User: The target is photosystem I assembly protein Ycf3 from Microcystis aeruginosa, possibly one domain of it: MAYLNRGVLYYHQQQEPDLALSDYNQAININPREAQAYANRGVLYYYRQEREKAIRDLRQAAELFRQQGDAFYEEIMKVLRELGAV

The starting nanobody, numbered sequentially along the chain: QVQLVESGGGLVQAGGSLRLSCAASGYTFSIFAMGWYRQAPGKERELVAGIQPFSSSTYYADSVKGRFTISRDNAKNTVYLQMNSLKPEDTAVYYCAAGLLGGRGETYWGQGTQVTVSS

The predicted pose of the binder on its target:
């Protein structure tokens, strides 16, 4: 959780996408079931034009949100459909 | 591409409230981080609030914490800024932004909405 929150700050406040990516990686390493970390990393990969990595992470986030009963599942599925990945 | 149209600005007395809306059109709204910037006369544009996609995670500038709330409604392609306890120092043009927030990389901007807070 702490690395996830700092990564969001790096993205918004400091304009440091490499530091944000590093923090999202660490959040996943600490908790491989942290759906939000995959979602955030997938979005960052999308902005960096790394489409396949973005889709991989967004799919993982969607599956974890689905298992957790989180409404963000449907929001990610809408994006995956728009990307042609479902 | 993405088009952003702000509304809800106006004149308000200090201590009052306003709610800004930003309607987005174009492709793939739900994947964008969204934010509100403001620019007062003679000052640089500053990020006021931001919200990540697929998340309740938000960012606020220290000057607005506890007074402003950002939210988004992906079904309506709209992001909101609820502004409470307004101060004359909040007077600025407020801009909706989408994408890589903080001024680096590709950012889509609205045309802005004026907020004026009188003493």
């Amino acid at each position: 959780m702490a690395y996830l929150n700092r990564g969001v700050l790096y993205y918004h406040q400091q304009q440091e996408p490499d530091l944000a990516l590093s923090d999202y990686n660490q959040a996943i390493n600490i908790n491989p079931r942290e759906a939000q970390a995959y979602a955030n990393r997938g979005v960052l990969y999308y902005y960096r034009q790394e489409r396949e990595k973005a889709i991989r992470d967004l799919r993982q986030a969607a599956e974890l949100f689905r298992q957790q009963g989180d409404a963000f599942y449907e929001e990610i599925m809408k994006v995956l459909r728009e990307l042609g990945a479902v | 591409q993405v088009q952003l149209v702000e509304s809800g600005g106006g004149l308000v007395q200090a201590g009052g409230s306003l709610r800004l809306s930003c309607a987005a059109s174009g492709y793939t709204f739900s994947i964008f981080a969204m934010g509100w910037y403001r620019q007062a006369p003679g000052k640089e544009r500053e990020l006021v609030a931001g919200i990540q996609p697929f998340s309740s995670s938000t960012y606020y500038a220290d000057s607005v914490k506890g007074r402003f709330t950002i939210s988004r409604d992906n079904a309506k392609n709209t992001v909101y800024l609820q502004m409470n306890s307004l101060k004359p120092e909040d007077t600025a043009v407020y801009y909706c932004a989408a994408g890589l927030l903080g001024g680096r990389g590709e950012t889509y901007w609205g045309q802005g909405t004026q907020v004026t807070v009188s003493s």

Reply: All structures and binding changes here come from computational prediction, with nothing measured at the bench.

User: What does Ala33→Val/Gly50→Ala/Pro53→Ile/Ser55→Met do to the nanobody?

Reply: Predicted binding is much weaker. Originally, Ala33 in CDR1 meets target Tyr11 and Tyr47, while Gly50, Pro53 and Ser55 in CDR2 touch target His12 (faintly), Val43 and Gln36. All four side chains grow, so crowding is plausible, but no reliable pose emerges to show it. The starting nanobody remains the template.

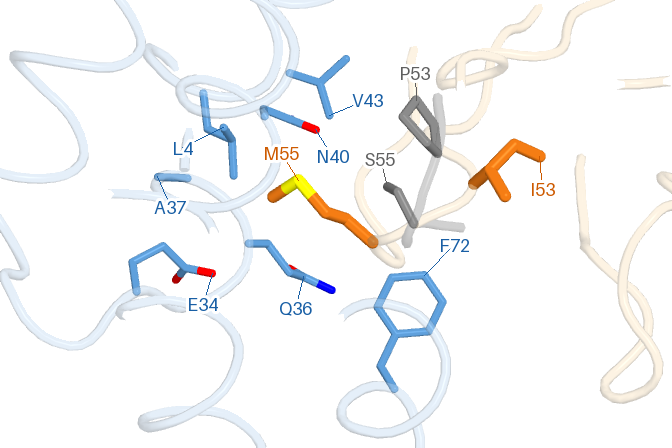
Ser55→Met and Pro53→Ile near target Gln36 and Val43, with old side chains gray, new ones orange and target residues blue. Each close-up shows one of several predicted models, with close polar atoms joined by dashes; the text follows the consensus of the predictions, so the two can differ.

User: What about Gly103→Leu in CDR3?

Reply: This also makes predicted binding much weaker, and the pose becomes uncertain. Gly103 has no consistent target contact, so contacts don't explain it. The loop may need glycine's flexibility or small size.

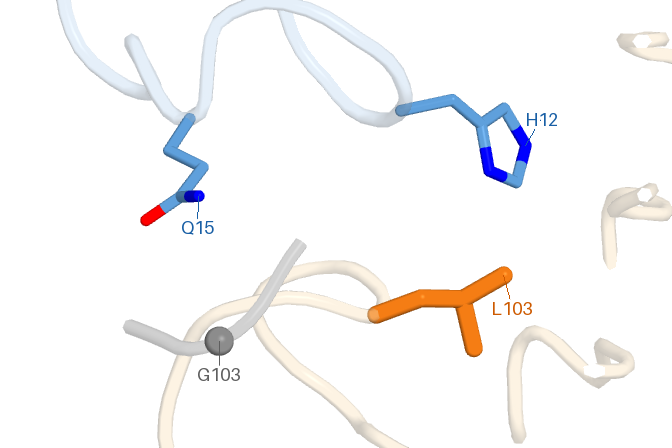
Gly103→Leu with target His12 and Gln15.

User: And Pro53→Ile alone?

Reply: Predicted binding is far weaker, with no dependable placement. Pro53 rests against target Val43. Isoleucine is hydrophobic too, but it is bulkier and lacks the ring that restrains the backbone, which suggests that shape matters here.

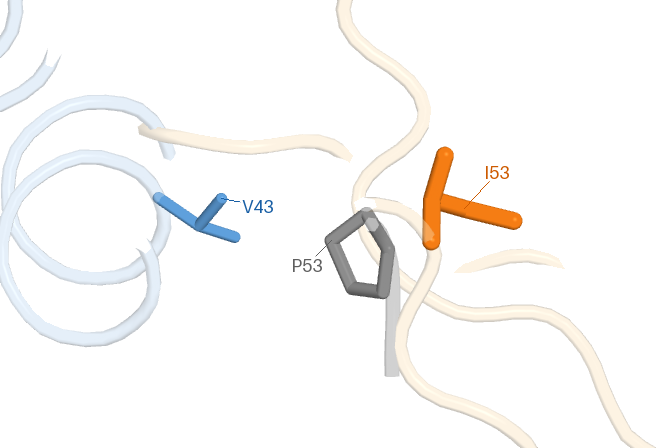
Pro53→Ile beside target Val43.

User: How does Ala33→Gly fare?

Reply: Predicted binding is about the same. Glycine gives up the contact with target Tyr11 but keeps the backbone hydrogen bond to target Tyr47, so alanine's methyl group appears dispensable. The template keeps Ala33.

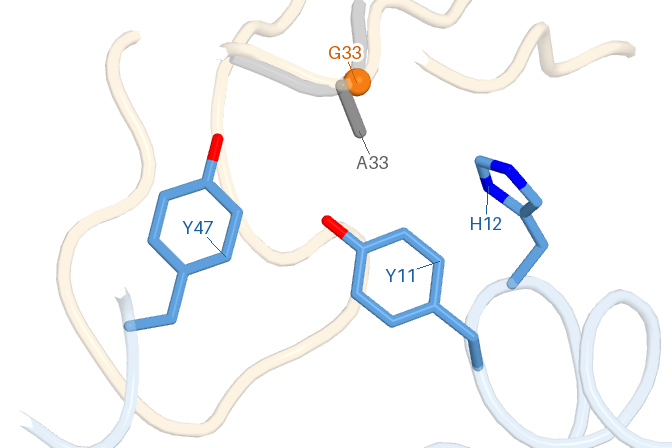
Ala33→Gly with target Tyr11, His12 and Tyr47.

User: What happens with Ala33→Ser/Phe54→Glu/Ser56→Lys?

Reply: The design has much weaker predicted binding and no trustworthy pose. In the template, CDR2's Phe54 nestles among target Ala39, Val43, Phe72, Glu75, Ile76 and Val79, while Ser56 only grazes Phe72. A carboxylate should suit that mostly hydrophobic patch poorly, although the three swaps can't be separated.

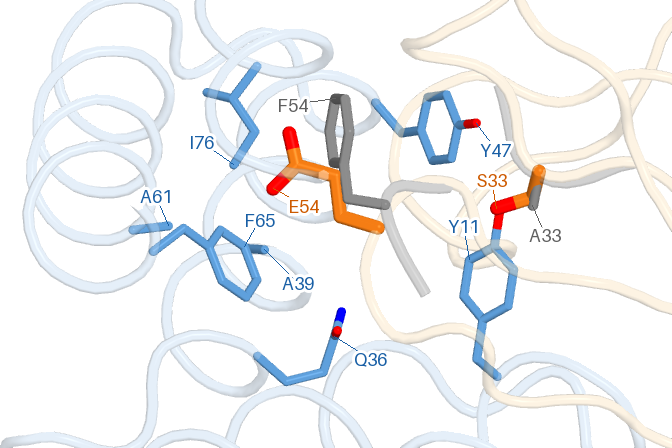
Phe54→Glu and Ala33→Ser with target Ala39, Tyr47 and Ile76.

User: And Ser30→Pro/Phe54→His/Tyr59→Phe/Gly103→Arg?

Reply: Weaker predicted binding, again without a clear pose. Ser30 in CDR1 ordinarily skims target Glu75 and Val79, and Tyr59 in CDR2 lies against target Leu9, His12 and Gln13. Histidine offers a more polar ring than Phe54, and arginine adds bulk at 103, but any of the swaps could contribute.

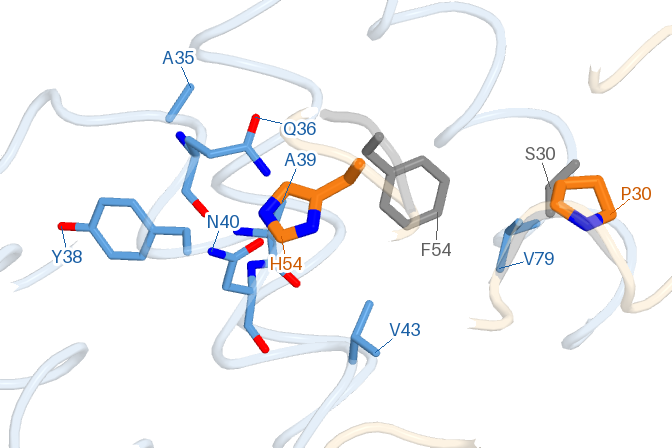
Phe54→His and Ser30→Pro with target Ala39, Val43 and Val79.

User: What about Ala33→Val/Pro53→Val/Arg104→Phe?

Reply: Predicted binding comes out much weaker, and the new contacts can't be established. The swaps remove CDR3 Arg104's salt bridge to target Glu16 and hydrogen bond to Gln15's backbone. They also put a branched residue at 53, which may repeat isoleucine's problem.

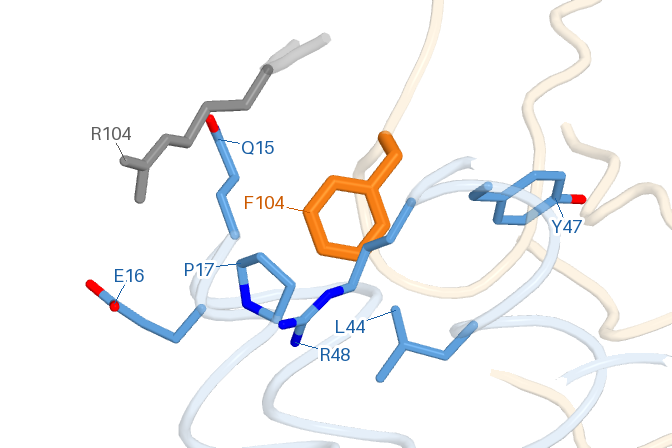
Arg104→Phe with target Gln15, Glu16 and Tyr47.

User: How does Tyr27→Arg/Ala33→Glu/Ser56→Pro/Arg104→Val do?

Reply: Predicted binding is stronger, and this becomes the template. Where CDR1's Tyr27 had no regular partner, arginine hydrogen-bonds to target Tyr46 and touches Glu82. Glu33 trades alanine's contacts for a hydrogen bond to target His12, and Pro56 sits more fully against target Phe72 than serine did. Val104 gives up the salt bridge and settles against target Pro17, Tyr47 and Arg48.

Elsewhere, binder Ser30 gains contact with target Glu75, while binder Leu47, Tyr59 and Gly99 lose contacts with target His12, Leu9 and Tyr11, respectively. Better nonpolar packing may outweigh the losses, but no swap can be credited alone.

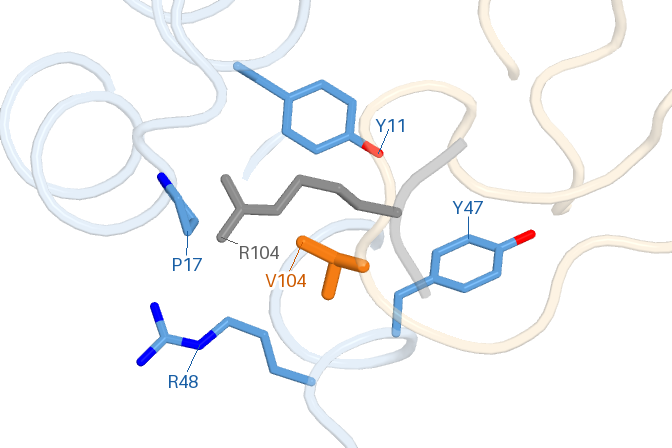
Arg104→Val with target Pro17, Tyr47 and Arg48.

User: What does Glu33→Thr/Pro53→Asp/Gly102→Pro do?

Reply: It leaves predicted binding far weaker and the pose unresolved. Glu33's link to target His12 is at stake, and aspartate brings charge to the position facing target Val43. Proline would also stiffen CDR3 where Gly102 brushes target Tyr11 and Gln15.

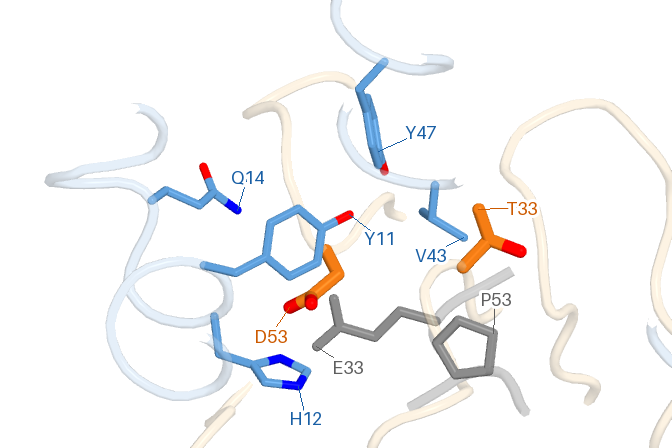
Glu33→Thr and Pro53→Asp with target His12, Val43 and Tyr47.

User: And Ser30→Lys?

Reply: Predicted binding is weaker. Ser30 hydrogen-bonds to target Glu75, and lysine might seem a natural partner for that acid. Instead it finds no lasting contact and the nanobody adopts a different pose, perhaps because the long side chain doesn't fit.

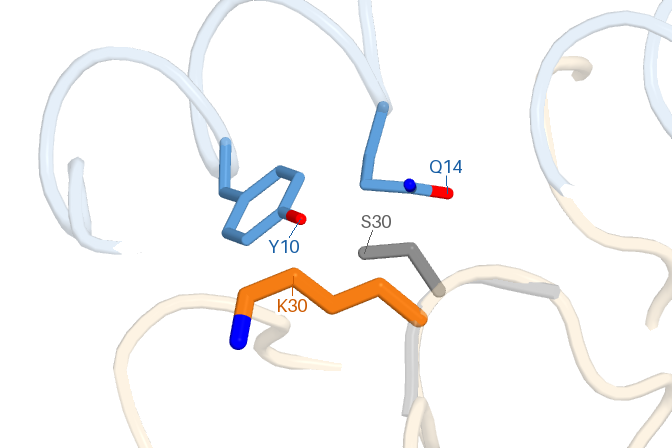
Ser30→Lys with target Tyr10 and Gln14.

User: What about Ser30→Gly/Phe32→Tyr/Leu100→Thr?

Reply: These give stronger predicted binding, and all three enter the template. Gly30 loses the bond to target Glu75 and just brushes Val79. In CDR1, Tyr32 touches both target Tyr46 and Tyr47, where phenylalanine reached only Tyr47. In CDR3, Thr100 loses leucine's contacts with target Tyr11 and Tyr47.

Binder Thr28 exchanges its contact with target Val79 and a hydrogen bond to Glu82 for contact with Leu83 and a bond to Tyr46. Binder Glu33 gains a backbone bond to target Tyr47. CDR1 may be better seated, though the swaps aren't tested separately.

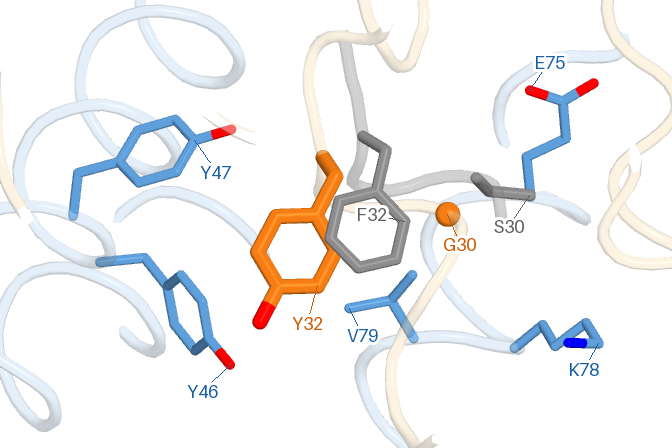
Ser30→Gly and Phe32→Tyr with target Tyr46, Tyr47, Glu75 and Val79.

User: How about Thr28→Ile/Glu33→Asn/Pro56→Ala/Gly102→Leu?

Reply: Much weaker binding is predicted, with no credible pose. Thr28 hydrogen-bonds to target Tyr46 and, through backbone, to Glu82, and isoleucine lacks its hydroxyl. Alanine offers target Phe72 less surface than proline, asparagine shortens the side chain facing target Tyr11 and His12, and leucine could crowd CDR3. The cause stays open.

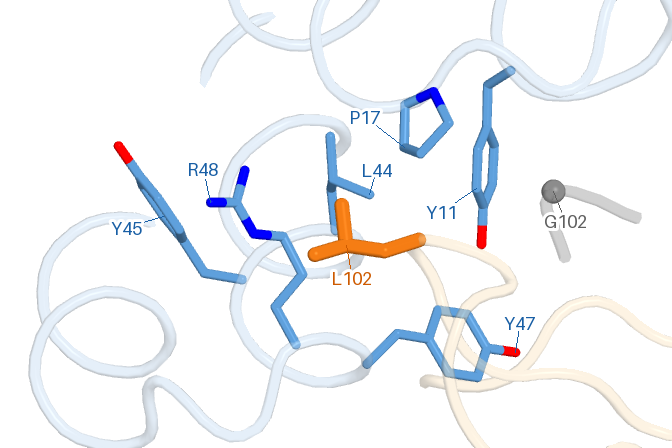
Gly102→Leu with target Tyr11, Pro17 and Tyr47.

User: And Gly30→Asp/Ile31→Trp/Tyr32→Phe/Pro56→Phe?

Reply: Predicted binding is far weaker here too, and no placement is convincing. CDR1's Ile31 fits against target Tyr46 and Val79, where tryptophan may be too large. Asp30 could be repelled by target Glu75, and Phe56 adds bulk beside target Phe72. Phe32 is a less likely culprit, since earlier templates carry it.

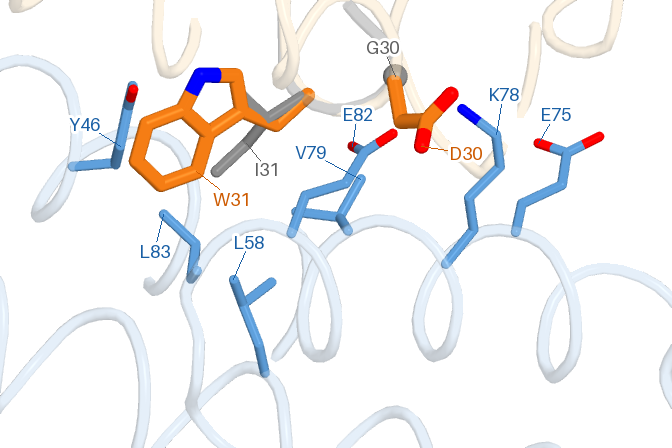
Ile31→Trp and Gly30→Asp with target Tyr46, Glu75 and Val79.

User: What does Leu101→Glu do in CDR3?

Reply: Predicted binding is stronger, so Glu101 joins the template. Leucine lies against target His12, whereas glutamate only grazes target Gln15. The contacts don't account for the gain, though a largely exposed position might favor a charged residue.

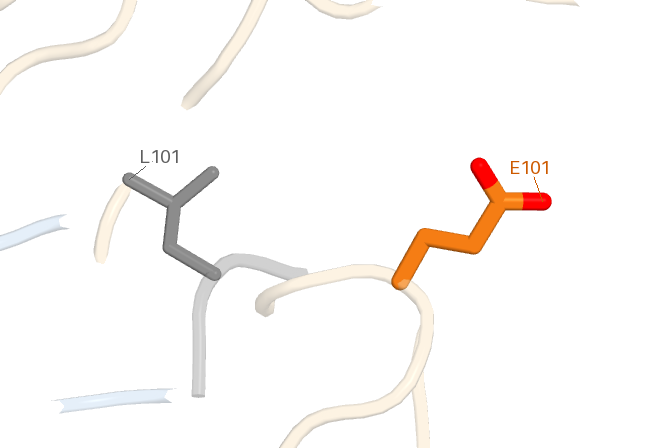
Leu101→Glu, with no target residue near enough to be drawn.

User: And Ser55→Gly?

Reply: The swap makes predicted binding much weaker and the pose unreliable. Ser55 now has only glancing contact with target Gln36 and Phe72, which hardly explains so large an effect. Glycine may loosen the loop that presents binder Phe54.

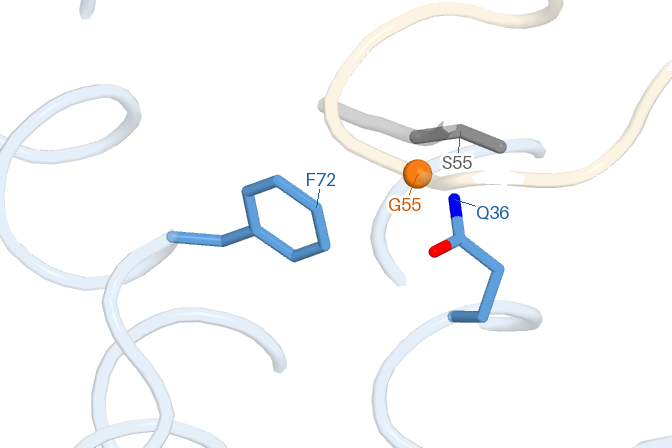
Ser55→Gly with target Gln36 and Phe72.

User: What about Pro53→Trp?

Reply: Far weaker predicted binding, without a well-defined pose. Like isoleucine, tryptophan removes proline's backbone restraint and adds volume against target Val43. Either effect could disturb CDR2.

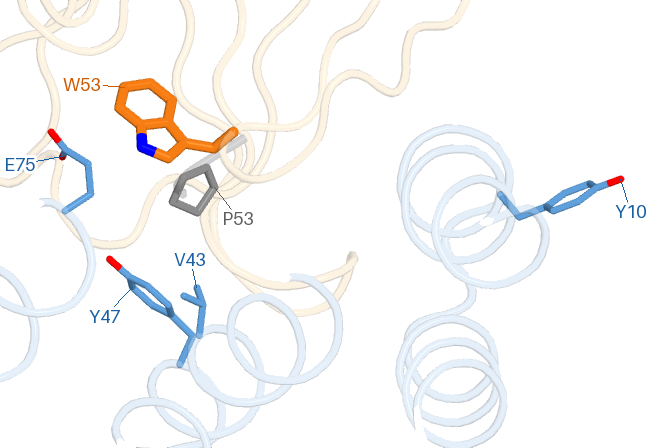
Pro53→Trp with target Val43, Tyr10 and Tyr47.

User: How does Tyr32→Ser fare?

Reply: Predicted binding is weaker. Serine loses target Tyr46 and scarcely reaches Tyr47. The pose shifts, breaking binder Thr28's backbone bond to target Glu82 and framework Asn77's bond to target Lys78. Binder Glu33 gains contacts with target Gln13 and Tyr47, and binder Glu101 bonds to target Tyr46, but these apparently can't make up for the aromatic ring.

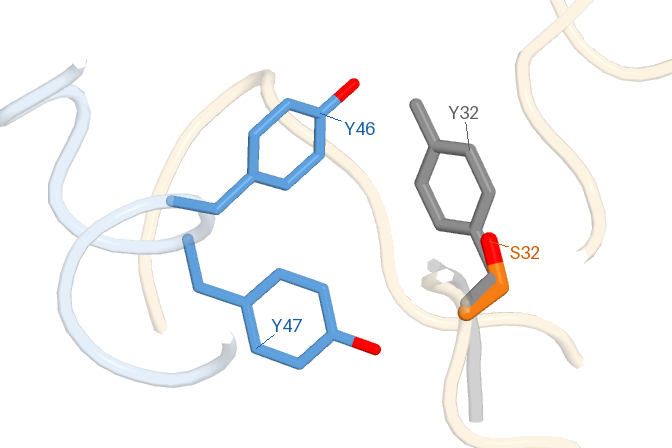
Tyr32→Ser with target Tyr46 and Tyr47.

User: And Tyr32→Leu/Ser57→Thr/Thr58→Arg/Tyr59→Trp?

Reply: This design's predicted binding is weaker as well. Leu32 only skims target Tyr47, and the same bonds from binder Thr28 and Asn77 disappear, although Thr28 gains target Val79. CDR2 positions 57 and 58 make no consistent contact before or after, while Trp59 newly reaches target His12. The resemblance to Ser32 points to the lost ring without proving it.

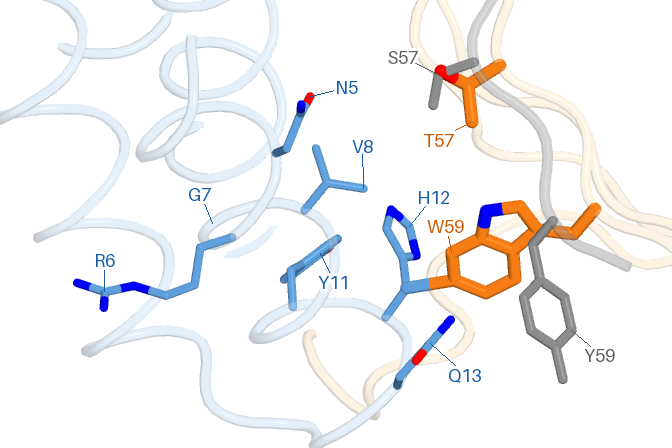
Tyr59→Trp and Ser57→Thr with target Val8, Tyr11 and His12.

User: Which design is best overall?

Reply: The template carrying Tyr27→Arg/Ser30→Gly/Phe32→Tyr/Ala33→Glu/Ser56→Pro/Leu100→Thr/Leu101→Glu/Arg104→Val has a confidently modelled interface and much stronger predicted binding than the start.

Its sequence is: QVQLVESGGGLVQAGGSLRLSCAASGRTFGIYEMGWYRQAPGKERELVAGIQPFSPSTYYADSVKGRFTISRDNAKNTVYLQMNSLKPEDTAVYYCAAGTEGGVGETYWGQGTQVTVSS

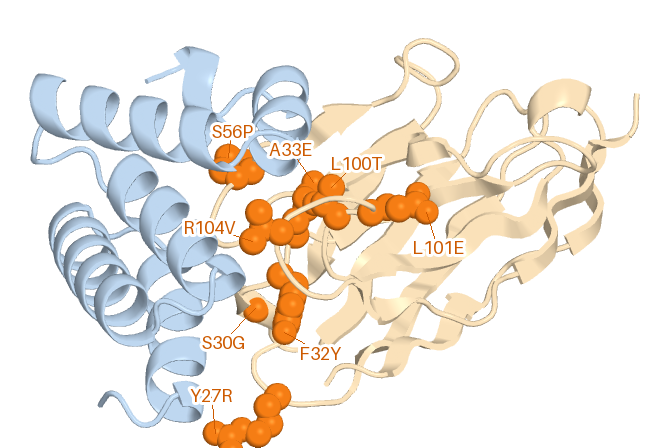
The whole final complex, with the target pale blue, the binder pale orange and side chains that differ from the start as orange spheres.

User: What does this target want from a binder?

Reply: The predictions favor compact, largely nonpolar packing against its helices. In CDR2, that means Pro53 on target Val43, Phe54 in the patch around target Ala39, Ile76 and Val79, and Pro56 on target Phe72, with serine kept at 55. In CDR1, they favor Ile31 and an aromatic residue at 32 against target Tyr46 and Tyr47. CDR3's Val104 covers target Pro17, Tyr47 and Arg48, and position 101 does better with glutamate than leucine.

Hydrogen bonds surround this core. Binder Arg27 and Thr28 bond to target Glu82, the backbones of binder Ile31 and Glu33 to target Tyr47, and framework Asn74 and Asn77 to target Glu75 and Lys78.

The single swaps argue against bulky replacements for Pro53, leucine at 103, lysine at 30, serine at 32 and glycine at 55. Polar residues at 54 and tryptophan at 31 also look unfavorable, though that evidence comes only from combined swaps.